Researcher: The target is the E3 ubiquitin-protein ligase CHFR cysteine rich domain-containing protein from Mesangiospermae, possibly just one domain of it.

Target sequence: MISQHHISVLPDTVHGGNTYEKDVTERCMHQSGKTLQALISEWISKFDNKELDRSRLQLNNVDAITSRTYVCNHCYNKFIDFLVYWFRISTPRHLLPPDAANRDSCWYGFMCRTQHHRPDHARKLNHVCRPTRGNP

Starting nanobody, numbered sequentially along the chain: QVQLQESGGGLVEAGGSLRLSCLGSGLISSLYEIGWFRQAPGKEREFVASITSRDGRTNYADSVKGRFTISRDNAKNTVYLQMSSLKPEDTAVYYCAGQSFDGDSVWGQGTQVTVSS

Predicted complex (target, then binder):
Amino acid sequence: MISQHHISVLPDTVHGGNTYEKDVTERCMHQSGKTLQALISEWISKFDNKELDRSRLQLNNVDAITSRTYVCNHCYNKFIDFLVYWFRISTPRHLLPPDAANRDSCWYGFMCRTQHHRPDHARKLNHVCRPTRGNP
Amino acid sequence: QVQLQESGGGLVEAGGSLRLSCLGSGLISSLYEIGWFRQAPGKEREFVASITSRDGRTNYADSVKGRFTISRDNAKNTVYLQMSSLKPEDTAVYYCAGQSFDGDSVWGQGTQVTVSS
């Protein structure tokens, strides 16, 4: 079950594998003063209460998933990536590290493929966001 | 470093046409995508249209589909926005913008488009 997983470190897969964005998120979580498990548990509660748009979560039968659903480790990592995305977009700009707070968003947002191959691109533009072009 | 300069803005009657140009001071092909945003008074800046450098794929905001056409002339290092069937709600400052593979984000100064009724 999702609620029975213990987490002490973010998976390397968060933010699509963008290690800079993972580091920004880890710094935001550290600044909160809560453990990673405590933060994830709070976001799991929001998920169970249907407070989060699930459209980004790429799992089967996504509307039926709860903290009681049994998932494999791969599916668990996708679920954590989803929650971590919501944590990051819910973090006010003044609580972001200075190096991350004033970056323009990449036009492809979380769908960007260049962030996987170009370290300067991955760092200099915000990738924890929806695509700017908005459309289908 | 690429710099972008817009031109072609002005006053036009509703139903009219106007072509905006975006000239690069360095190769615009170094930007993975280049396009247009607009900002009307009291509104947030919004996406209008874009064209990719690699394969020329275009994207349009729903509000302009079928009326606006983006194109690129690599020989002139220029991107164009052909605007047709203009409406008063198209009135805005139009900005040319692009992003590079190295993560640079560039913006022009903007050009005013005013559509009168």
């Amino acid at each position: 079950m999702i609620s029975q997983h213990h987490i002490s470190v973010l998976p390397d897969t968060v933010h699509g594998g963008n290690t800079y964005e993972k580091d920004v998120t880890e710094r935001c979580m550290h600044q909160s003063g809560k453990t990673l498990q405590a933060l994830i548990s709070e976001w799991i509660s929001k998920f169970d209460n249907k407070e989060l748009d699930r459209s980004r979560l790429q799992l089967n039968n996504v509307d039926a998933i709860t903290s009681r659903t049994y998932v494999c480790n791969h599916c668990y990592n996708k679920f954590i990536d989803f929650l971590v995305y919501w944590f990051r977009i819910s973090t006010p700009r003044h609580l972001l590290p200075p190096d991350a707070a004033n970056r323009d968003s990449c036009w492809y947002g979380f769908m960007c493929r260049t962030q996987h191959h170009r370290p300067d691109h991955a760092r200099k533009l915000n990738h924890v966001c929806r695509p700017t072009r908005g459309n289908p | 470093q690429v710099q972008l300069q817009e031109s072609g803005g002005g006053l036009v009657e509703a139903g009219g046409s106007l072509r905006l140009s975006c000239l690069g001071s360095g190769l615009i092909s170094s930007l993975y995508e280049i396009g247009w945003f607009r900002q009307a008074p009291g509104k947030e800046r919004e996406f209008v249209a874009s064209i990719t450098s690699r394969d020329g794929r275009t994207n349009y905001a729903d509000s302009v589909k079928g009326r606006f056409t983006i194109s690129r002339d690599n020989a002139k290092n220029t991107v164009y926005l052909q605007m047709s069937s203009l409406k008063p709600e198209d009135t805005a400052v139009y900005y040319c913008a692009g992003q590079s593979f190295d993560g640079d984000s560039v913006w022009g100064q903007g050009t005013q488009v005013t559509v009168s009724s």

Modeller: Every structure and every effect on binding here is a computational prediction, not a measurement.

Researcher: How does a design with E33L, S100H and D104L fare against the starting nanobody?

Modeller: It is predicted to fare far worse, with no reliable placement on the target. In the starting binder, E33 in CDR1 packs against target W107 and Y108, hydrogen-bonds to Y108 and forms a salt bridge with R133. In CDR3, the S100 backbone hydrogen-bonds to target H121, and binder D104 pairs with target K124. Leucines cannot form either salt bridge, a plausible cost, though the edits cannot be judged separately.

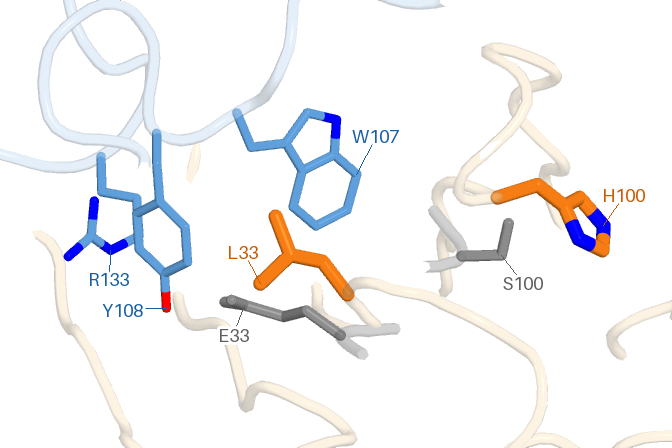
E33L and S100H near target W107, Y108 and R133, with old side chains gray, new ones orange and target residues blue. Dashes in these pictures mark polar contacts in a single prediction; the discussion ignores those that don't recur across predictions.

Researcher: Which direction does binding move with N59D?

Modeller: Upward, in the prediction. N59 in CDR2 rests against target R133. Aspartate keeps that contact and adds a salt bridge with almost no change in size, which probably explains the gain, even though binder F37 loses touch with target T132. This becomes the working design.

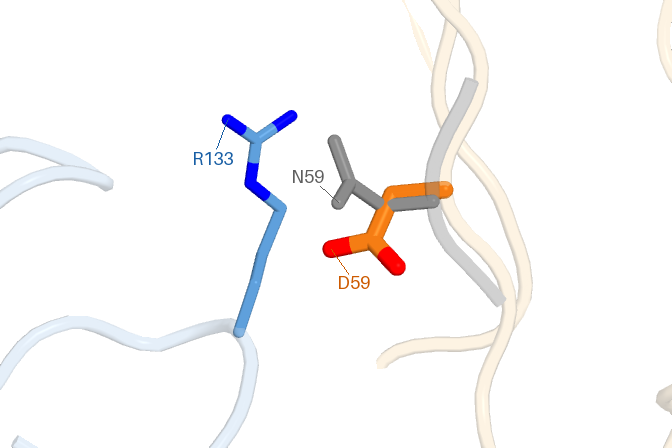
N59D with target R133.

Researcher: Would Q99H leave the working design a stronger binder or a weaker one?

Modeller: Much weaker, as modelled, and the complex becomes uncertain. Q99 in CDR3 hydrogen-bonds to the backbone of target S105 and W107 while packing against W107 and L125. Glutamine's flexible amide can both donate and accept hydrogen bonds, and a rigid histidine ring probably cannot reach the same partners. Q99 stays.

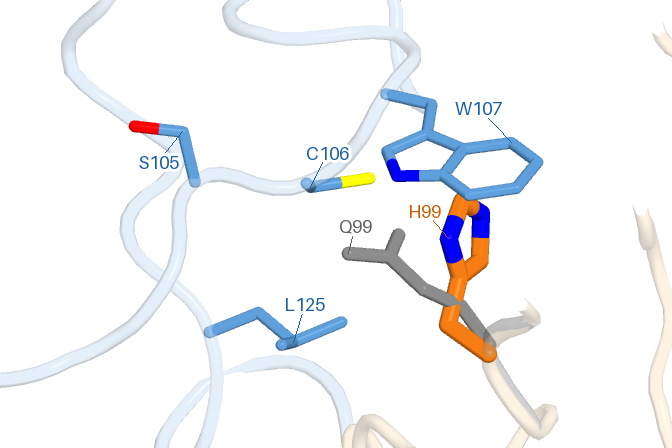
Q99H, laid onto the earlier design's pose, with target S105, W107 and L125.

Researcher: Do I34V, F101W and G103E together favour or disfavour binding?

Modeller: They are predicted to disfavour it strongly, leaving no dependable pose. Binder I34 only grazes target W107. In CDR3, F101 lies against target R118 and bonds to H121 through its backbone, while G103 skirts target D120, H121, K124 and L125. Larger side chains may crowd this loop, but no single edit can be blamed.

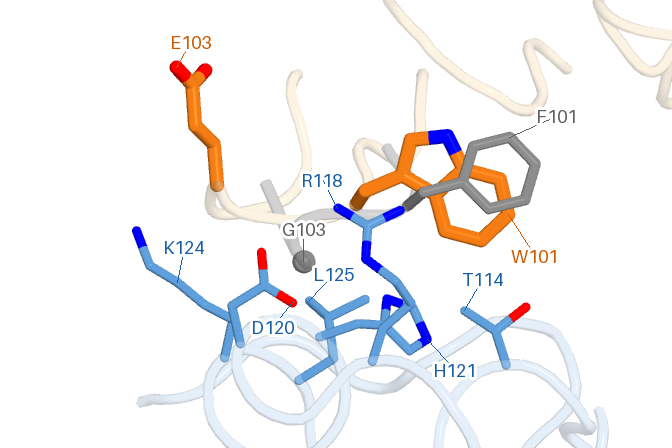
F101W and G103E with target R118, D120, H121, K124 and L125.

Researcher: What would you expect from Q99H, F101E and S105R?

Modeller: Expect much weaker binding, with no convincing complex. Besides replacing the Q99 amide and the F101 ring, this puts a long, charged residue where binder S105 hydrogen-bonds to target D104. Glutamate near target R118 and arginine near target D104 look complementary on paper, but Q99H is damaging enough alone to hide their effects.

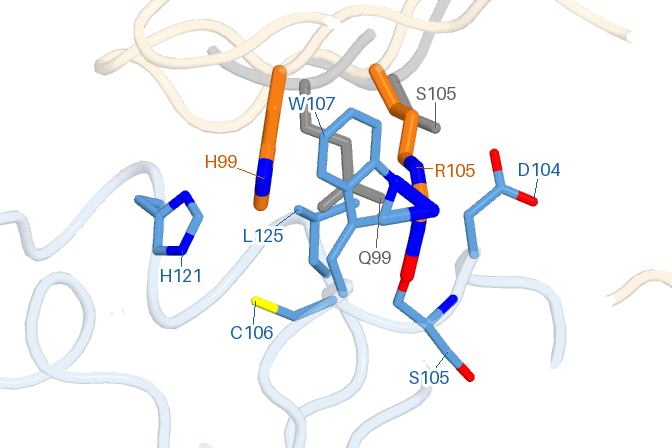
Q99H and S105R with target D104, S105, W107 and L125.

Researcher: How does binding come through E33V, F101Y and D102N?

Modeller: It weakens in the prediction. Valine at 33 still touches target W107 but loses the Y108 contacts and the R133 salt bridge. Y101 keeps the phenylalanine's contacts, and binder residue 102 is peripheral here in either form. The hydrogen bonds from binder R57 to target Y108 and binder W107 to target D104 also disappear. Losing the acid at 33 is the likeliest cause, though it is not isolated.

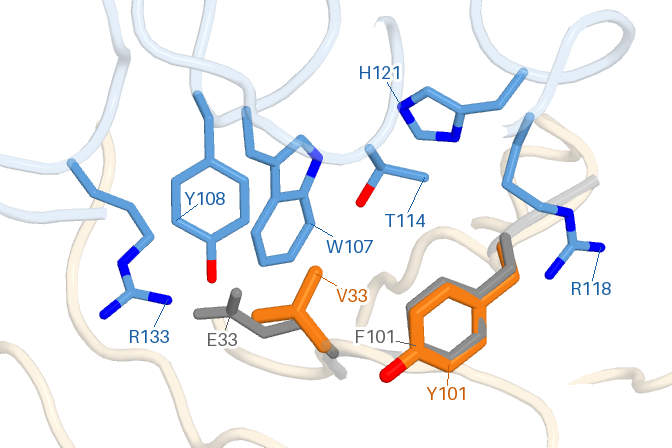
E33V and F101Y with target W107, Y108, R118, H121 and R133.

Researcher: How does a design with D59N, F101L and S105A compare with the working design?

Modeller: It is predicted to fare about equally. N59 gives up the salt bridge to target R133, and binder A105 touches target D104 without a hydrogen bond. L101 preserves the R118 packing and the backbone bond to H121, so a ring seems unnecessary there. New contacts from framework F37 and F47 to target T132 may offset the losses. The working design is unchanged.

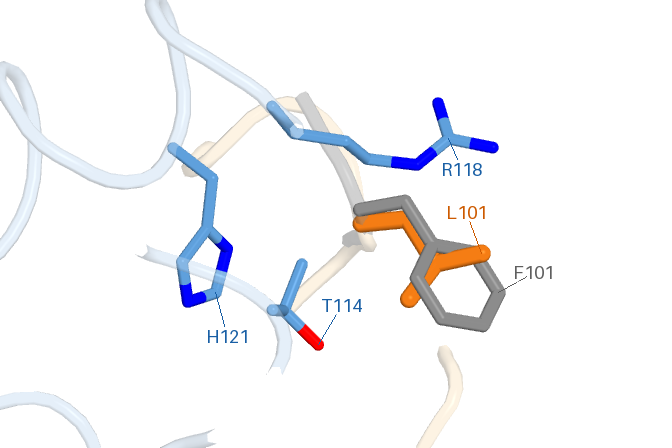
F101L with target T114, R118 and H121.

Researcher: Which way does T52V move binding?

Modeller: Nowhere; the prediction stays flat. Binder residue 52 in CDR2 only brushes target Y108, as threonine or as the similarly shaped valine, so its hydroxyl appears to matter little. The edit is not kept.

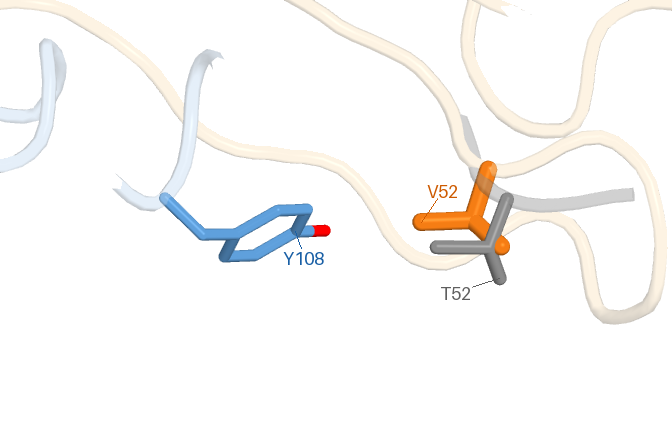
T52V with target Y108.

Researcher: Would D104E in the binder help or hurt?

Modeller: Neither, as computed. Glutamate keeps the salt bridge to target K124, whose flexible side chain can presumably accommodate a longer partner. The working design keeps aspartate.

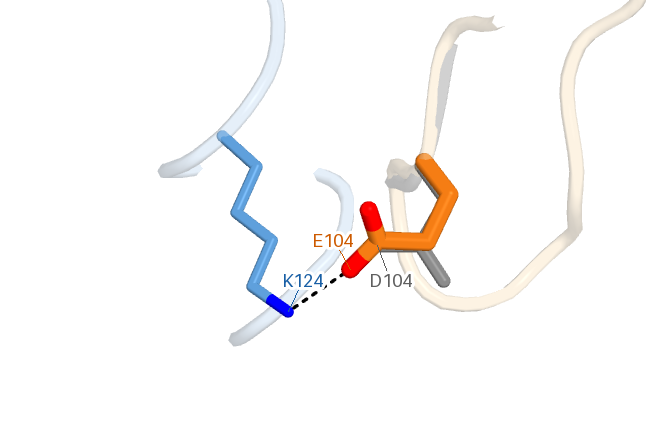
D104E with target K124.

Researcher: Do Y32K, I34T and F101K favour or disfavour binding?

Modeller: They heavily disfavour it in the prediction, and the binder has no settled position. Y32 in CDR1 packs against target Y108 and H121, and I34 is marginal to the interface. Lysines remove two aromatic surfaces and bring a positive charge near target R118, while threonine may disturb the binder's own core. Any of these could contribute.

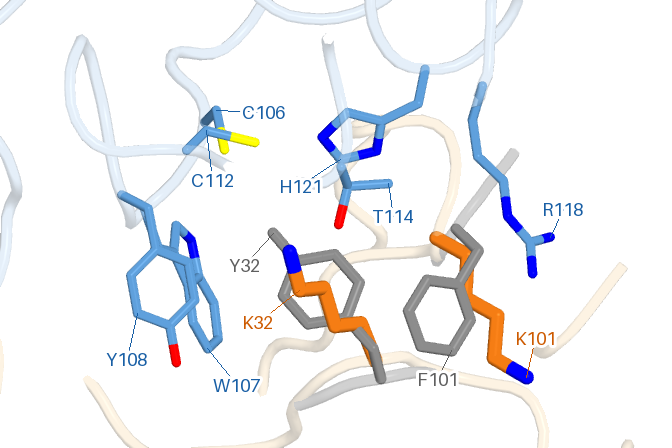
Y32K and F101K, laid onto the earlier design's pose, with target Y108, R118 and H121.

Researcher: What would you expect with I34D, G35N and S105F?

Modeller: Expect far weaker binding, without a trustworthy pose. Binder I34 and G35 hardly reach target W107, but residue 34 usually points into a nanobody's core, where a charge is costly. Phenylalanine also replaces the small serine bonded to target D104. Both folding and crowding are possible explanations.

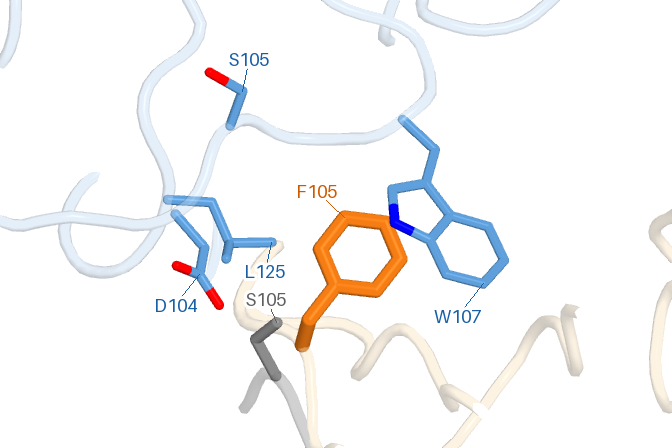
S105F, laid onto the earlier design's pose, with target D104, S105, W107 and L125.

Researcher: How does binding come through S105N alone?

Modeller: It is predicted to weaken sharply. Binder N105 trades the hydrogen bond to target D104 for one to the backbone of target S105, and adds packing against L125. Elsewhere, binder F101 gains a backbone bond to target R118, but Y32 leaves target H121 and R57 loses its bond to target Y108. The larger residue may shift the binder, though these contacts do not fully explain so large a drop.

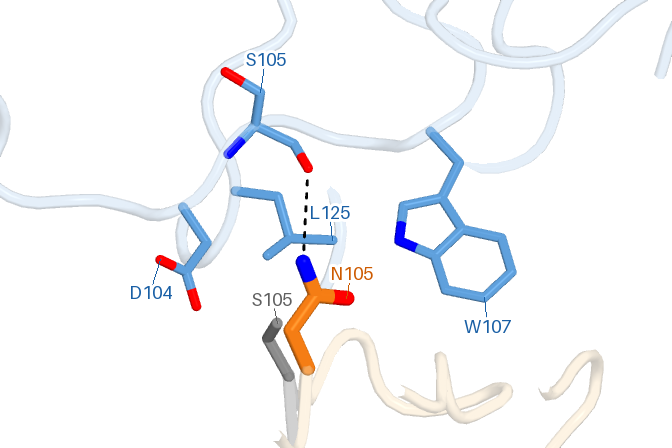
S105N with target D104, S105, W107 and L125.

Researcher: How does S105G fare against the working design?

Modeller: Far worse, as modelled, with no well-defined complex. Glycine removes the side chain that meets target D104. Since alanine is tolerated in combination, the missing hydrogen bond is probably not the whole story. Glycine may also loosen CDR3 or leave a gap. Serine stays.

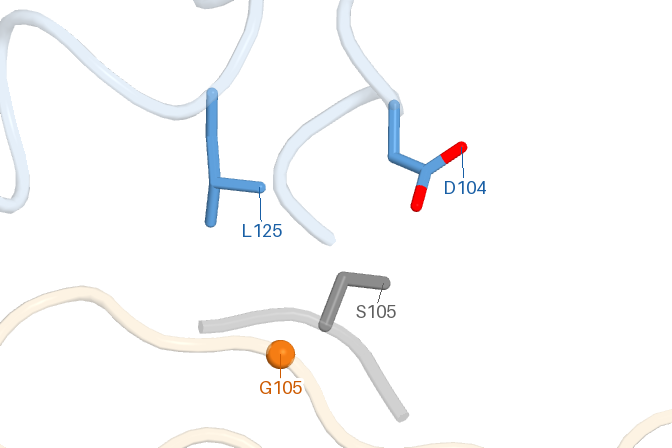
S105G with target D104 and L125.

Researcher: Which direction does binding take with R57S, D59N and F101L?

Modeller: It stays about level in the prediction. In CDR2, S57 gives up the hydrogen bond to target Y108 but also removes a positive charge close to target R133. N59 loses its salt bridge, and L101 again keeps the contacts with target R118 and H121. Relief from repulsion may balance the lost bonds. None of these edits is carried forward.

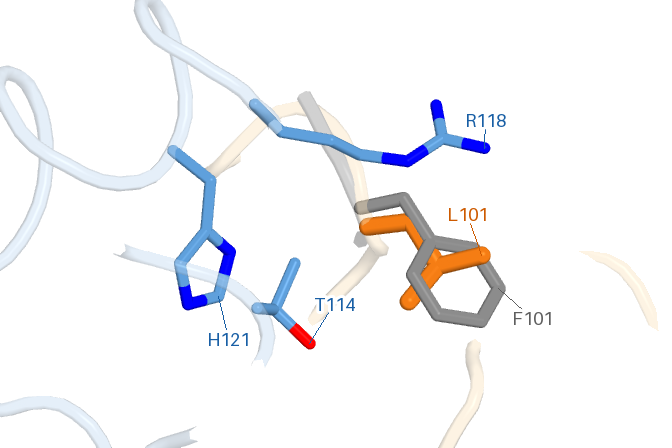
F101L with target T114, R118 and H121.

Researcher: Would Y32R, E33D and D59L tighten or loosen the binder's hold on the target?

Modeller: They are predicted to tighten it, and this becomes the working design. R32 still packs against target Y108 and now hydrogen-bonds to T114 and H121. The shorter D33 keeps the W107 and Y108 packing and the Y108 hydrogen bond. L59 lies against target G134, N135 and P136, and binder S50 gains contact with target W107. Both salt bridges to target R133 go, so they appear dispensable in this arrangement, but the gain belongs to the edits as a group.

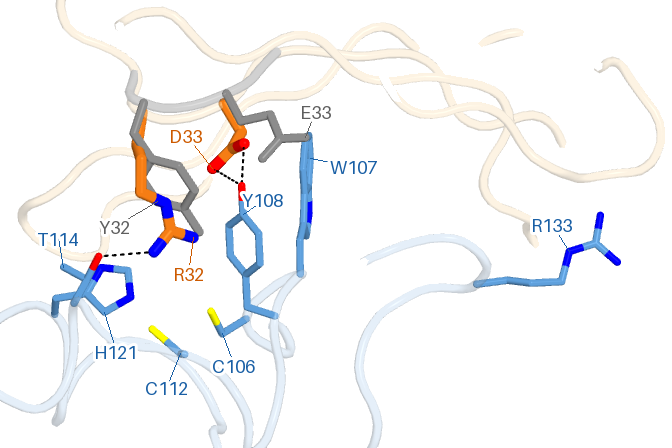
Y32R and E33D with target W107, Y108, T114, H121 and R133.

Researcher: Does R32Y favour or disfavour binding in this design?

Modeller: It is predicted to disfavour it. Tyrosine packs against target Y108 and H121 but makes neither of arginine's hydrogen bonds, and binder L59 shifts from target N135 toward R133. This single edit shows that arginine contributes here, probably because its long side chain offers both a packing surface and several hydrogen-bond donors. R32 stays.

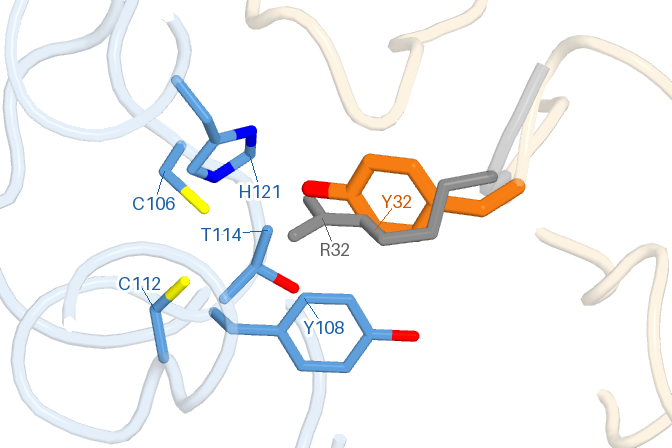
R32Y with target Y108, T114 and H121.

Researcher: What would you expect from R32F, Q99H and F101E?

Modeller: Expect much weaker binding, with no credible placement. Phenylalanine cannot make R32's hydrogen bonds to target T114 and H121, histidine replaces the amide that grips the target backbone, and glutamate removes the ring lying on target R118. Q99H could account for the drop by itself, so this says little about F101E.

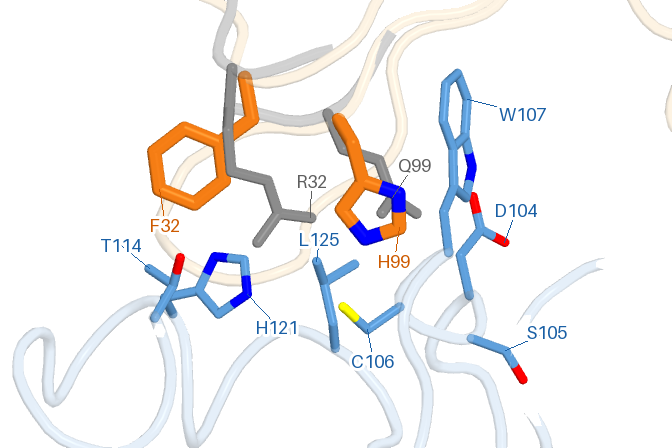
Q99H and R32F, laid onto the earlier design's pose, with target S105, W107, T114, H121 and L125.

Researcher: Which design is best overall?

Modeller: The one carrying Y32R, E33D and N59L relative to the start, with position 59 reached by way of aspartate. It is predicted to bind far better than the starting nanobody, and its interface is modelled with confidence.

Final sequence: QVQLQESGGGLVEAGGSLRLSCLGSGLISSLRDIGWFRQAPGKEREFVASITSRDGRTLYADSVKGRFTISRDNAKNTVYLQMSSLKPEDTAVYYCAGQSFDGDSVWGQGTQVTVSS

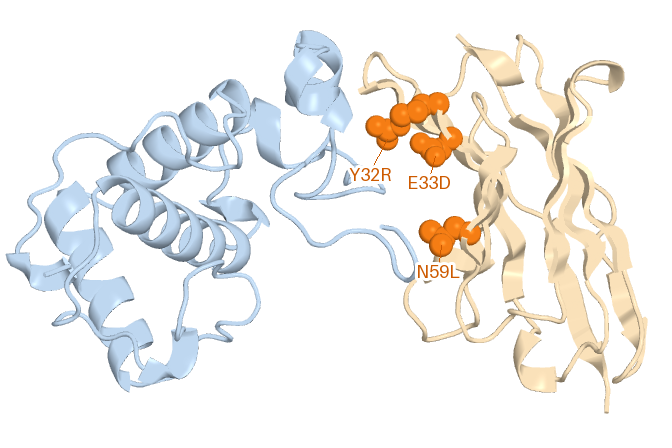
The whole final complex, with the target pale blue, the binder pale orange and side chains that differ from the start as orange spheres.

Researcher: What does this target want from a binder?

Modeller: The predictions favour a close fit around target W107 and Y108, reinforced by hydrogen bonds. In CDR1, that means arginine at 32, reaching target T114 and H121, and an acid at 33, bonding to Y108. In CDR3, they favour glutamine at 99 against the target backbone and a small residue at 105, serine or perhaps alanine. Binder 101 accepts phenylalanine or leucine against target R118, and binder 104 takes either acid opposite K124. At 59, aspartate helps by pairing with target R133, while the best design uses leucine against target G134 to P136.

They argue against histidine at 99, glycine or asparagine at 105, and a return to tyrosine at 32. With less certainty, because these edits only appear in combinations, they also discourage hydrophobic replacements at 33, polar residues at 34, lysine at 101 and added bulk at 103 or 105.